Engineer: This site mixes greasy side chains with charged ones, across helices and loops, so a binder has to cover nonpolar surface without stranding a charge away from water. The target is a winged helix DNA-binding domain-containing protein, and the binder is a nanobody.

The target sequence is MSEDGFDLIIHAPNRLKICALLDSVERAEFGVVQERLGVSASVLSKHVGVLMDAGYVRQDKAVRDTRQRVWLLLTSAGREAYRGHVAALHEIVAQASEPAVGGGDA

The starting nanobody is QVQLVETGGGLVQPGGSLRLSCTASGFTFSKSIMYWVRQAPGKGLEWLSGIYGDGGYTSYARSVKGRFTISRDNAKNTLYLQMNSLQPDDTAVYFCVKLDYDENDDNPSRYWGQGTQVTVSS

Co-folded model of the target and the binder:
């Protein structure tokens, strides 16, 4: 019984966008994610922190071209949570498009 | 100042139950999104469950759904986590977390308690 996959950590505009982007790739560089979202590095870092605190995102740091680079990726738990959240959103939309069920109201 | 204090941890046998409490002060508790996170030895953080300020909506990680129940008592400024059917894998430090988020500002802040140890061992 896992029909209620709605996730309040993921359900914010920028956190949903972060998860959507990371679900489509193995990993993405922090700067690339920042550019795609159109937010400051500070704002992205805070949203990433919320996702990391939840165990949904991991950062990998590596030196590349003599500079430290930060890579972002969904953990296994994060990918499952994101996809469950999307399914929950689809169900909400589908119910709004259907006739009322069990019409025994006040 | 924001303060979050977790209590109710301890040693419990497999299959047992525990109720964690998180007493909050220094902010309007009834308007805050609250959640529980745990960290098992040698493992990363795992979000478990969250609840909106009015208590009207809750969400759960798949790993704990059906076994754990989040609730809040806004009159007592206290967040709860009822944990049933505990297994050794549930051994961890459990943290109460306040998410301070204004979507107009889009600038989330997080405040953590000190954590309470839960050990599930035969």
């Amino acid at each position: 019984m896992s029909e209620d996959g709605f996730d309040l950590i993921i359900h914010a505009p920028n956190r949903l966008k972060i998860c959507a982007l990371l679900d489509s790739v193995e990993r993405a560089e922090f700067g690339v994610v920042q550019e795609r979202l159109g937010v400051s590095a500070s704002v992205l870092s805070k949203h990433v922190g919320v996702l990391m605190d939840a165990g949904y995102v991991r950062q990998d740091k590596a030196v590349r071209d003599t500079r430290q680079r930060v890579w972002l990726l969904l953990t296994s738990a994060g990918r499952e949570a994101y996809r469950g959240h999307v399914a929950a959103l689809h169900e909400i939309v589908a119910q709004a498009s259907e006739p009322a069920v069990g019409g025994g109201d006040a | 100042q924001v303060q979050l204090v977790e209590t109710g941890g301890g040693l419990v046998q497999p299959g047992g139950s525990l109720r964690l409490s998180c007493t909050a002060s220094g902010f309007t508790f009834s308007k805050s999104i609250m959640y529980w996170v745990r960290q098992a030895p040698g493992k990363g953080l795992e979000w478990l469950s969250g609840i909106y300020g009015d208590g009207g909506y809750t969400s759960y990680a798949r790993s704990v759904k059906g076994r754990f129940t989040i609730s809040r008592d806004n009159a007592k400024n206290t967040l709860y986590l009822q944990m049933n059917s505990l297994q050794p894998d549930d051994t961890a430090v459990y943290f109460c977390v306040k998410l301070d988020y204004d979507e107009n500002d889009d600038n989330p802040s997080r405040y953590w308690g000190q954590g309470t140890q839960v050990t599930v061992s035969s």

Analyst: Every structure and every effect on binding here comes from computation, not measurement. Numbering is sequential along each chain and follows no antibody scheme.

Engineer: The starting design is our reference until a candidate beats it. Its Tyr52, in CDR2, rests against the target's Leu8. How would Y52R change the interaction?

Analyst: It is predicted to weaken it. No reliable bound arrangement emerges, but a charged side chain is plausibly a poorer partner for leucine than an aromatic ring.

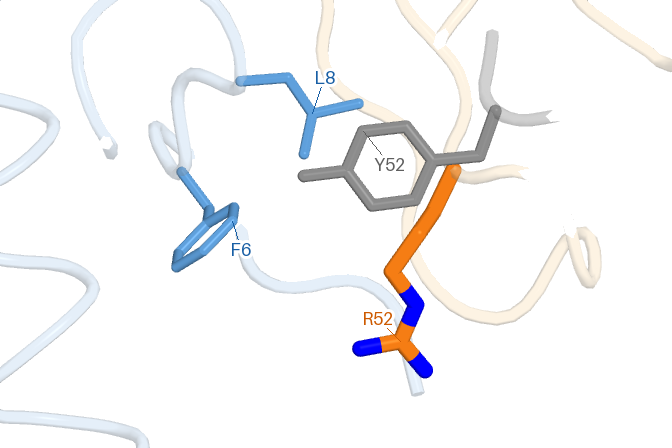
Y52R beside target Phe6 and Leu8, with the old side chain gray, the new one orange and target residues blue. Only one of the repeated predictions is pictured each time, with dashes for its possible hydrogen bonds; the discussion ignores those that don't recur across predictions.

Engineer: Arg110 in CDR3 forms a salt bridge with target Asp53, hydrogen-bonds to the backbone of target Gly49, and lies against both and the neighboring Val50. How would R110L change engagement?

Analyst: It weakens the modelled engagement, and the placement becomes uncertain. Leucine keeps nonpolar bulk but can supply neither polar link, which probably explains the loss.

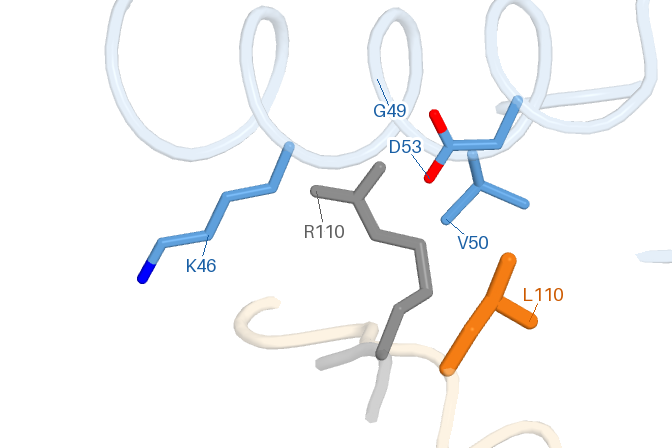
R110L with target Lys46, Gly49, Val50 and Asp53.

Engineer: Also in CDR3, Asp106 hydrogen-bonds to target Asn14, while Asn107 leans on target Lys46 and hydrogen-bonds to it. Which way do D106H and N107S together shift affinity?

Analyst: Upward, by prediction, so this candidate becomes the reference. His106 makes a backbone hydrogen bond with target His47, Ser107 grazes target Val43 and Lys46, and the binder's framework Trp47 gains contact with target Asp7. The loop may sit more comfortably against the helix, though neither swap can be credited alone.

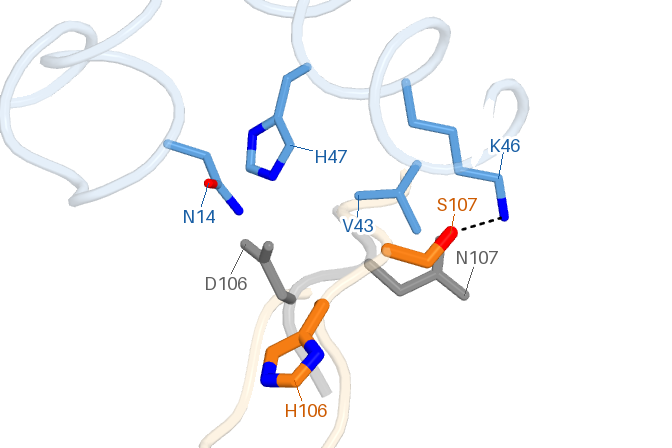
D106H and N107S with target Asn14, Val43, Lys46 and His47.

Engineer: Ser59 in CDR2 touches target Phe6 and hydrogen-bonds to the backbone of target Leu8, and the binder's Arg110 still pairs with target Asp53. Does S59W with R110E leave affinity intact?

Analyst: No, predicted affinity drops sharply, with no dependable pose. Glutamate would face a like charge, and tryptophan would put a large ring where a small hydroxyl reaches the backbone. Either could be responsible.

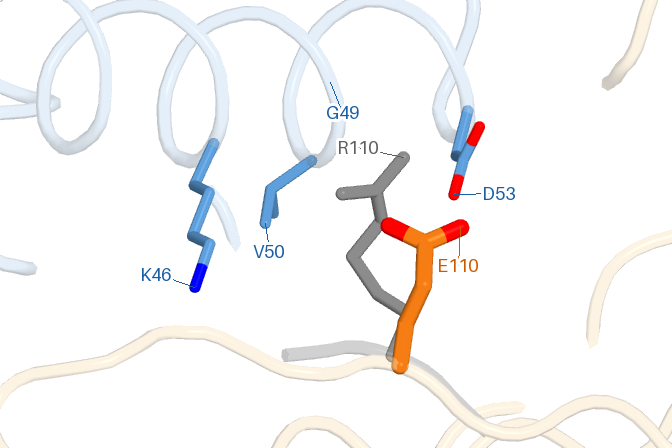
R110E laid onto the earlier design's pose, with target Lys46, Gly49, Val50 and Asp53.

Engineer: Tyr35 in CDR1 sits against target Ile9. Is Y35A likely to strengthen binding?

Analyst: No, binding is expected to be far weaker. The complex is poorly defined, but a methyl group presumably cannot cover the isoleucine as the ring does.

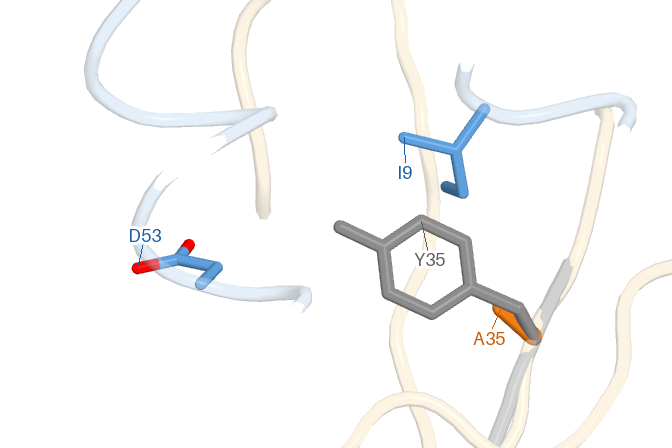
Y35A laid onto the earlier design's pose, with target Ile9 and Asp53.

Engineer: Tyr57 in CDR2 contacts target Glu3 and Phe6. What is the expected outcome of Y57R?

Analyst: Likely improved relative to the reference, and the swap carries forward. Arg57 only brushes target Glu3. A positive charge may suit this acidic stretch of the target, but no salt bridge appears, and the contacts alone don't explain the gain.

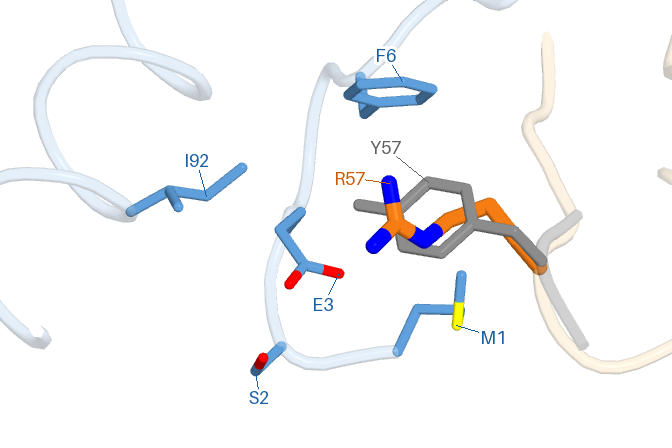
Y57R with target Met1, Ser2, Glu3, Phe6 and Ile92.

Engineer: Gly50 in CDR2 makes only glancing contact with target Leu8. How would G50Y change the interaction?

Analyst: It would greatly weaken it, according to the prediction, which finds no convincing fit. A light contact need not mean spare room: glycine may be what lets the target's loop come so close.

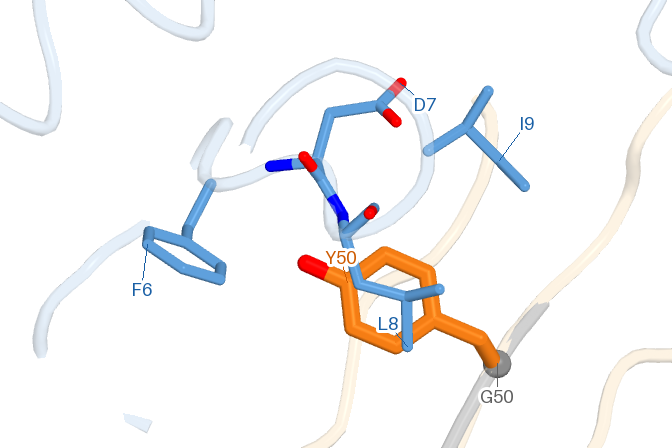
G50Y laid onto the earlier design's pose, with target Phe6, Asp7, Leu8 and Ile9.

Engineer: The binder's Tyr52 rests on target Leu8, and its Arg57 skims target Glu3. How would Y52T with the reversal R57Y change engagement?

Analyst: Computed engagement is much weaker. Thr52 still meets target Leu8, and Tyr57 returns to target Phe6. However, the binder's Ile33 loses its contact with that leucine, and its His106 loses the backbone hydrogen bond with target His47. Undoing a favorable swap probably costs something, and the smaller threonine may shift the seating, but their shares are unresolved.

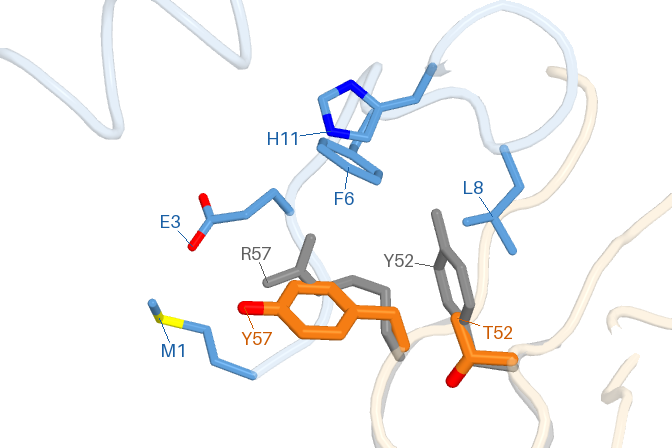
Y52T and R57Y with target Met1, Glu3, Phe6, Leu8 and His11.

Engineer: Asp105 in CDR3 just reaches target Val43. Predict the direction in which D105S shifts affinity.

Analyst: Steeply downward in the model, with no trustworthy placement. So faint a contact doesn't account for that. The aspartate might help shape CDR3, but that is conjecture.

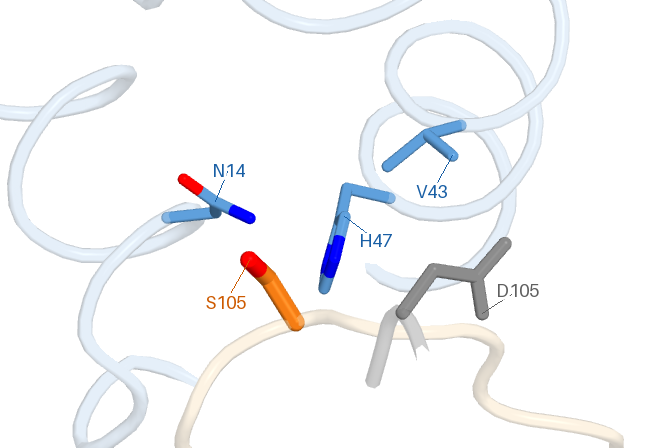
D105S laid onto the earlier design's pose, with target Asn14, Val43 and His47.

Engineer: Pro108 in CDR3 nestles among target Lys46, His47 and Val50. Does P108T leave affinity intact?

Analyst: No, predicted affinity falls a long way, and the binding geometry is unclear. Proline both restrains the backbone and offers the helix a compact nonpolar ring. Threonine probably does neither job as well.

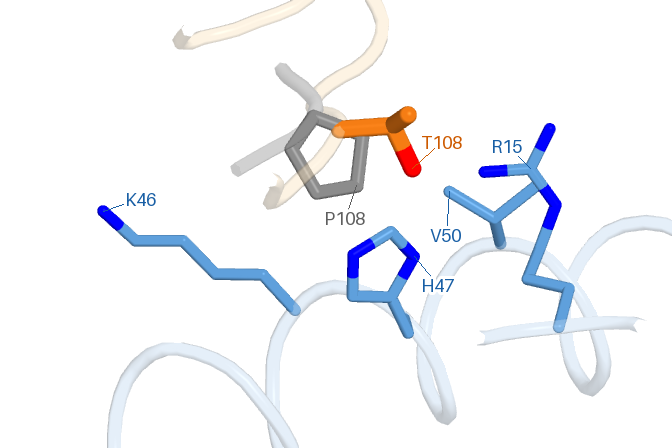
P108T laid onto the earlier design's pose, with target Arg15, Lys46, His47 and Val50.

Engineer: Back in CDR2, Arg57 lightly touches target Glu3, while Ser59 meets target Phe6 and bonds to the target's Leu8 backbone. Is R57S with S59L likely to strengthen binding?

Analyst: No, it is predicted to weaken it severely, leaving no clear pose. Leucine has no hydroxyl for that hydrogen bond, and serine removes the charge at position 57. Both may matter, but this candidate cannot separate them.

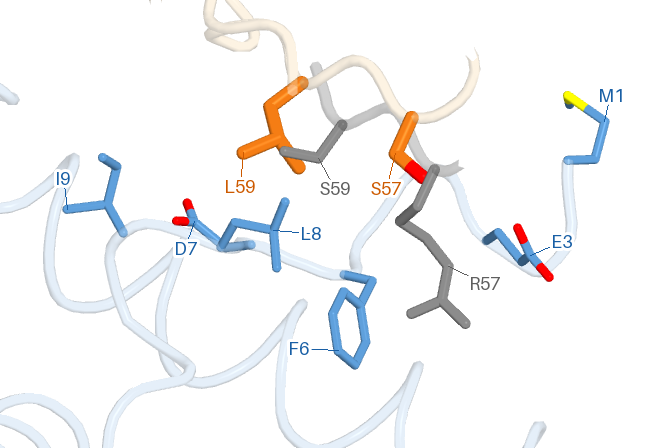
R57S and S59L with target Met1, Glu3, Phe6, Asp7, Leu8 and Ile9.

Engineer: P108A puts a small nonpolar side chain where the binder's proline meets target Lys46, His47 and Val50. What binding outcome is expected?

Analyst: Likely much impaired relative to the reference, without a settled fit. Since alanine and threonine both fare badly, threonine's hydroxyl or branching is unlikely to be the whole problem. The ring itself seems to count.

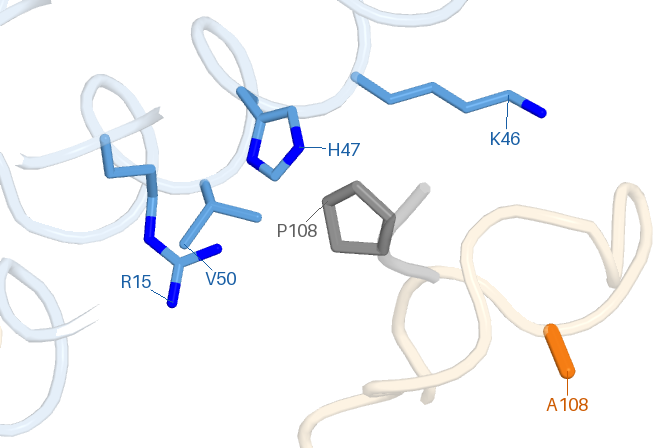
P108A laid onto the earlier design's pose, with target Arg15, Lys46, His47 and Val50.

Engineer: His106 in CDR3 has a backbone hydrogen bond with target His47. How would H106V change the interaction?

Analyst: It would weaken the predicted interaction considerably, and the new contacts can't be assigned. Valine branches close to the main chain and might disfavor the loop shape that supports the bond.

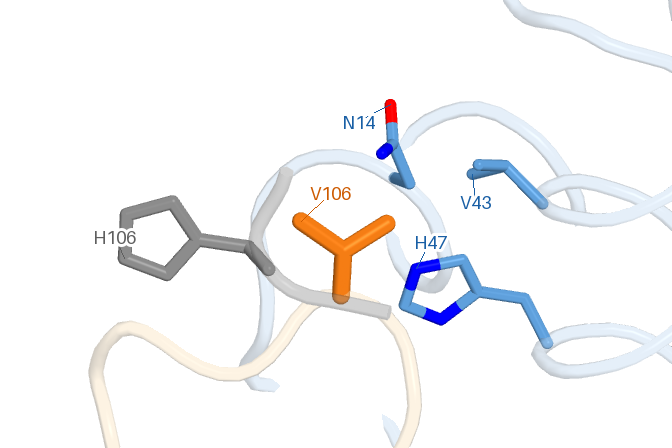
H106V with target Asn14, Val43 and His47.

Engineer: The binder's Arg57 grazes target Glu3, and its Arg110 engages target Gly49, Val50 and Asp53. How would R57H with R110K change engagement?

Analyst: Modelled engagement becomes far weaker, with no reliable arrangement. Lysine keeps the charge but lacks arginine's broad guanidinium group, so it may struggle to reach a backbone carbonyl and a carboxylate at once. The mostly neutral histidine at position 57 could also contribute.

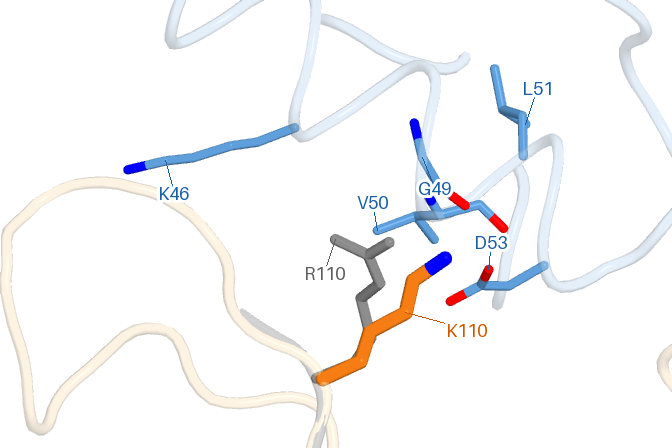
R110K laid onto the earlier design's pose, with target Lys46, Gly49, Val50, Leu51 and Asp53.

Engineer: G50R puts a long, flexible, charged side chain where the CDR2 glycine skims target Leu8. Which way does affinity move?

Analyst: Far downward, by prediction, and the complex is again ill defined. Arginine and tyrosine differ in chemistry but share bulk, so crowding is the simplest inference.

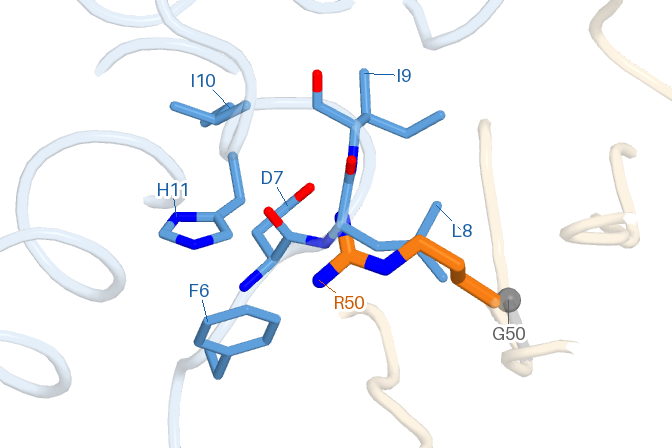
G50R laid onto the earlier design's pose, with target residues Phe6 through His11.

Engineer: Tyr101 in CDR3 hydrogen-bonds to target Arg15. Does Y101E leave affinity intact?

Analyst: Predicted affinity actually increases, making this the reference. Glu101 has no persistent contact with the target, so direct contacts don't explain it. Longer-range attraction to target Arg15 is one possibility.

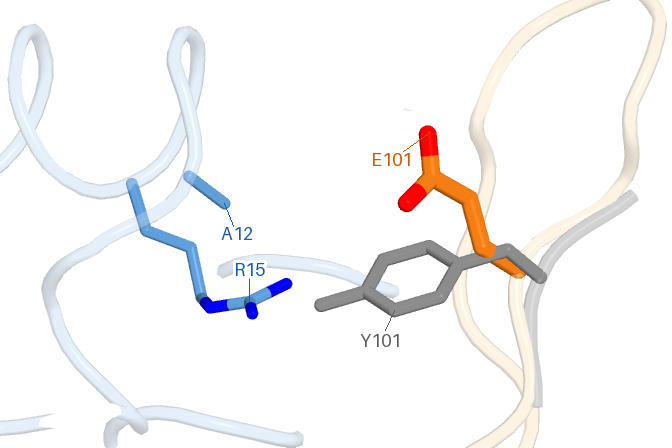
Y101E with target Ala12 and Arg15.

Engineer: Which design ranks best overall?

Analyst: The one carrying Y57R, Y101E, D106H and N107S. It ranks far above the start, and its interface is predicted with confidence.

Its sequence is QVQLVETGGGLVQPGGSLRLSCTASGFTFSKSIMYWVRQAPGKGLEWLSGIYGDGGRTSYARSVKGRFTISRDNAKNTLYLQMNSLQPDDTAVYFCVKLDEDENDHSPSRYWGQGTQVTVSS

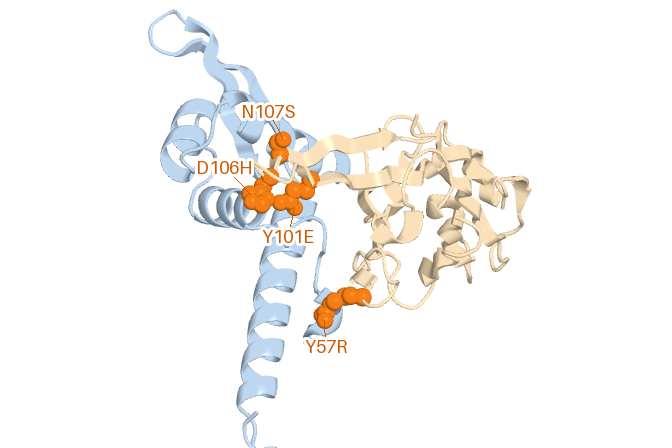
The whole final complex, with the target pale blue, the binder pale orange and the side chains that differ from the start as orange spheres.

Engineer: So what does this target want from a binder?

Analyst: The predictions favor a grip on two patches. At the target's nonpolar loop, they favor the binder's aromatic Tyr35 on target Ile9, and its Tyr52, alongside Ile33, on target Leu8. The binder's small Ser59 bonds to that loop's backbone, and its Gly50 apparently leaves room. On the target's helix, they favor a rigid proline at binder position 108 and an arginine at 110, linking target Gly49 and Asp53.

The framework takes part too, although no swap tests it. Its Trp47 meets target Asp7, Ile9 and Ala54, its Leu45 and Trp112 touch target Asp53, and its Lys65 forms a salt bridge with target Asp4.

Elsewhere on the binder, the predictions prefer Arg57, Glu101, Asp105 and the His106 and Ser107 pair, for less certain reasons. They argue against adding bulk at binder position 50, and possibly 59, removing the rings at 35, 52 or 108, and giving up the arginine that faces target Asp53.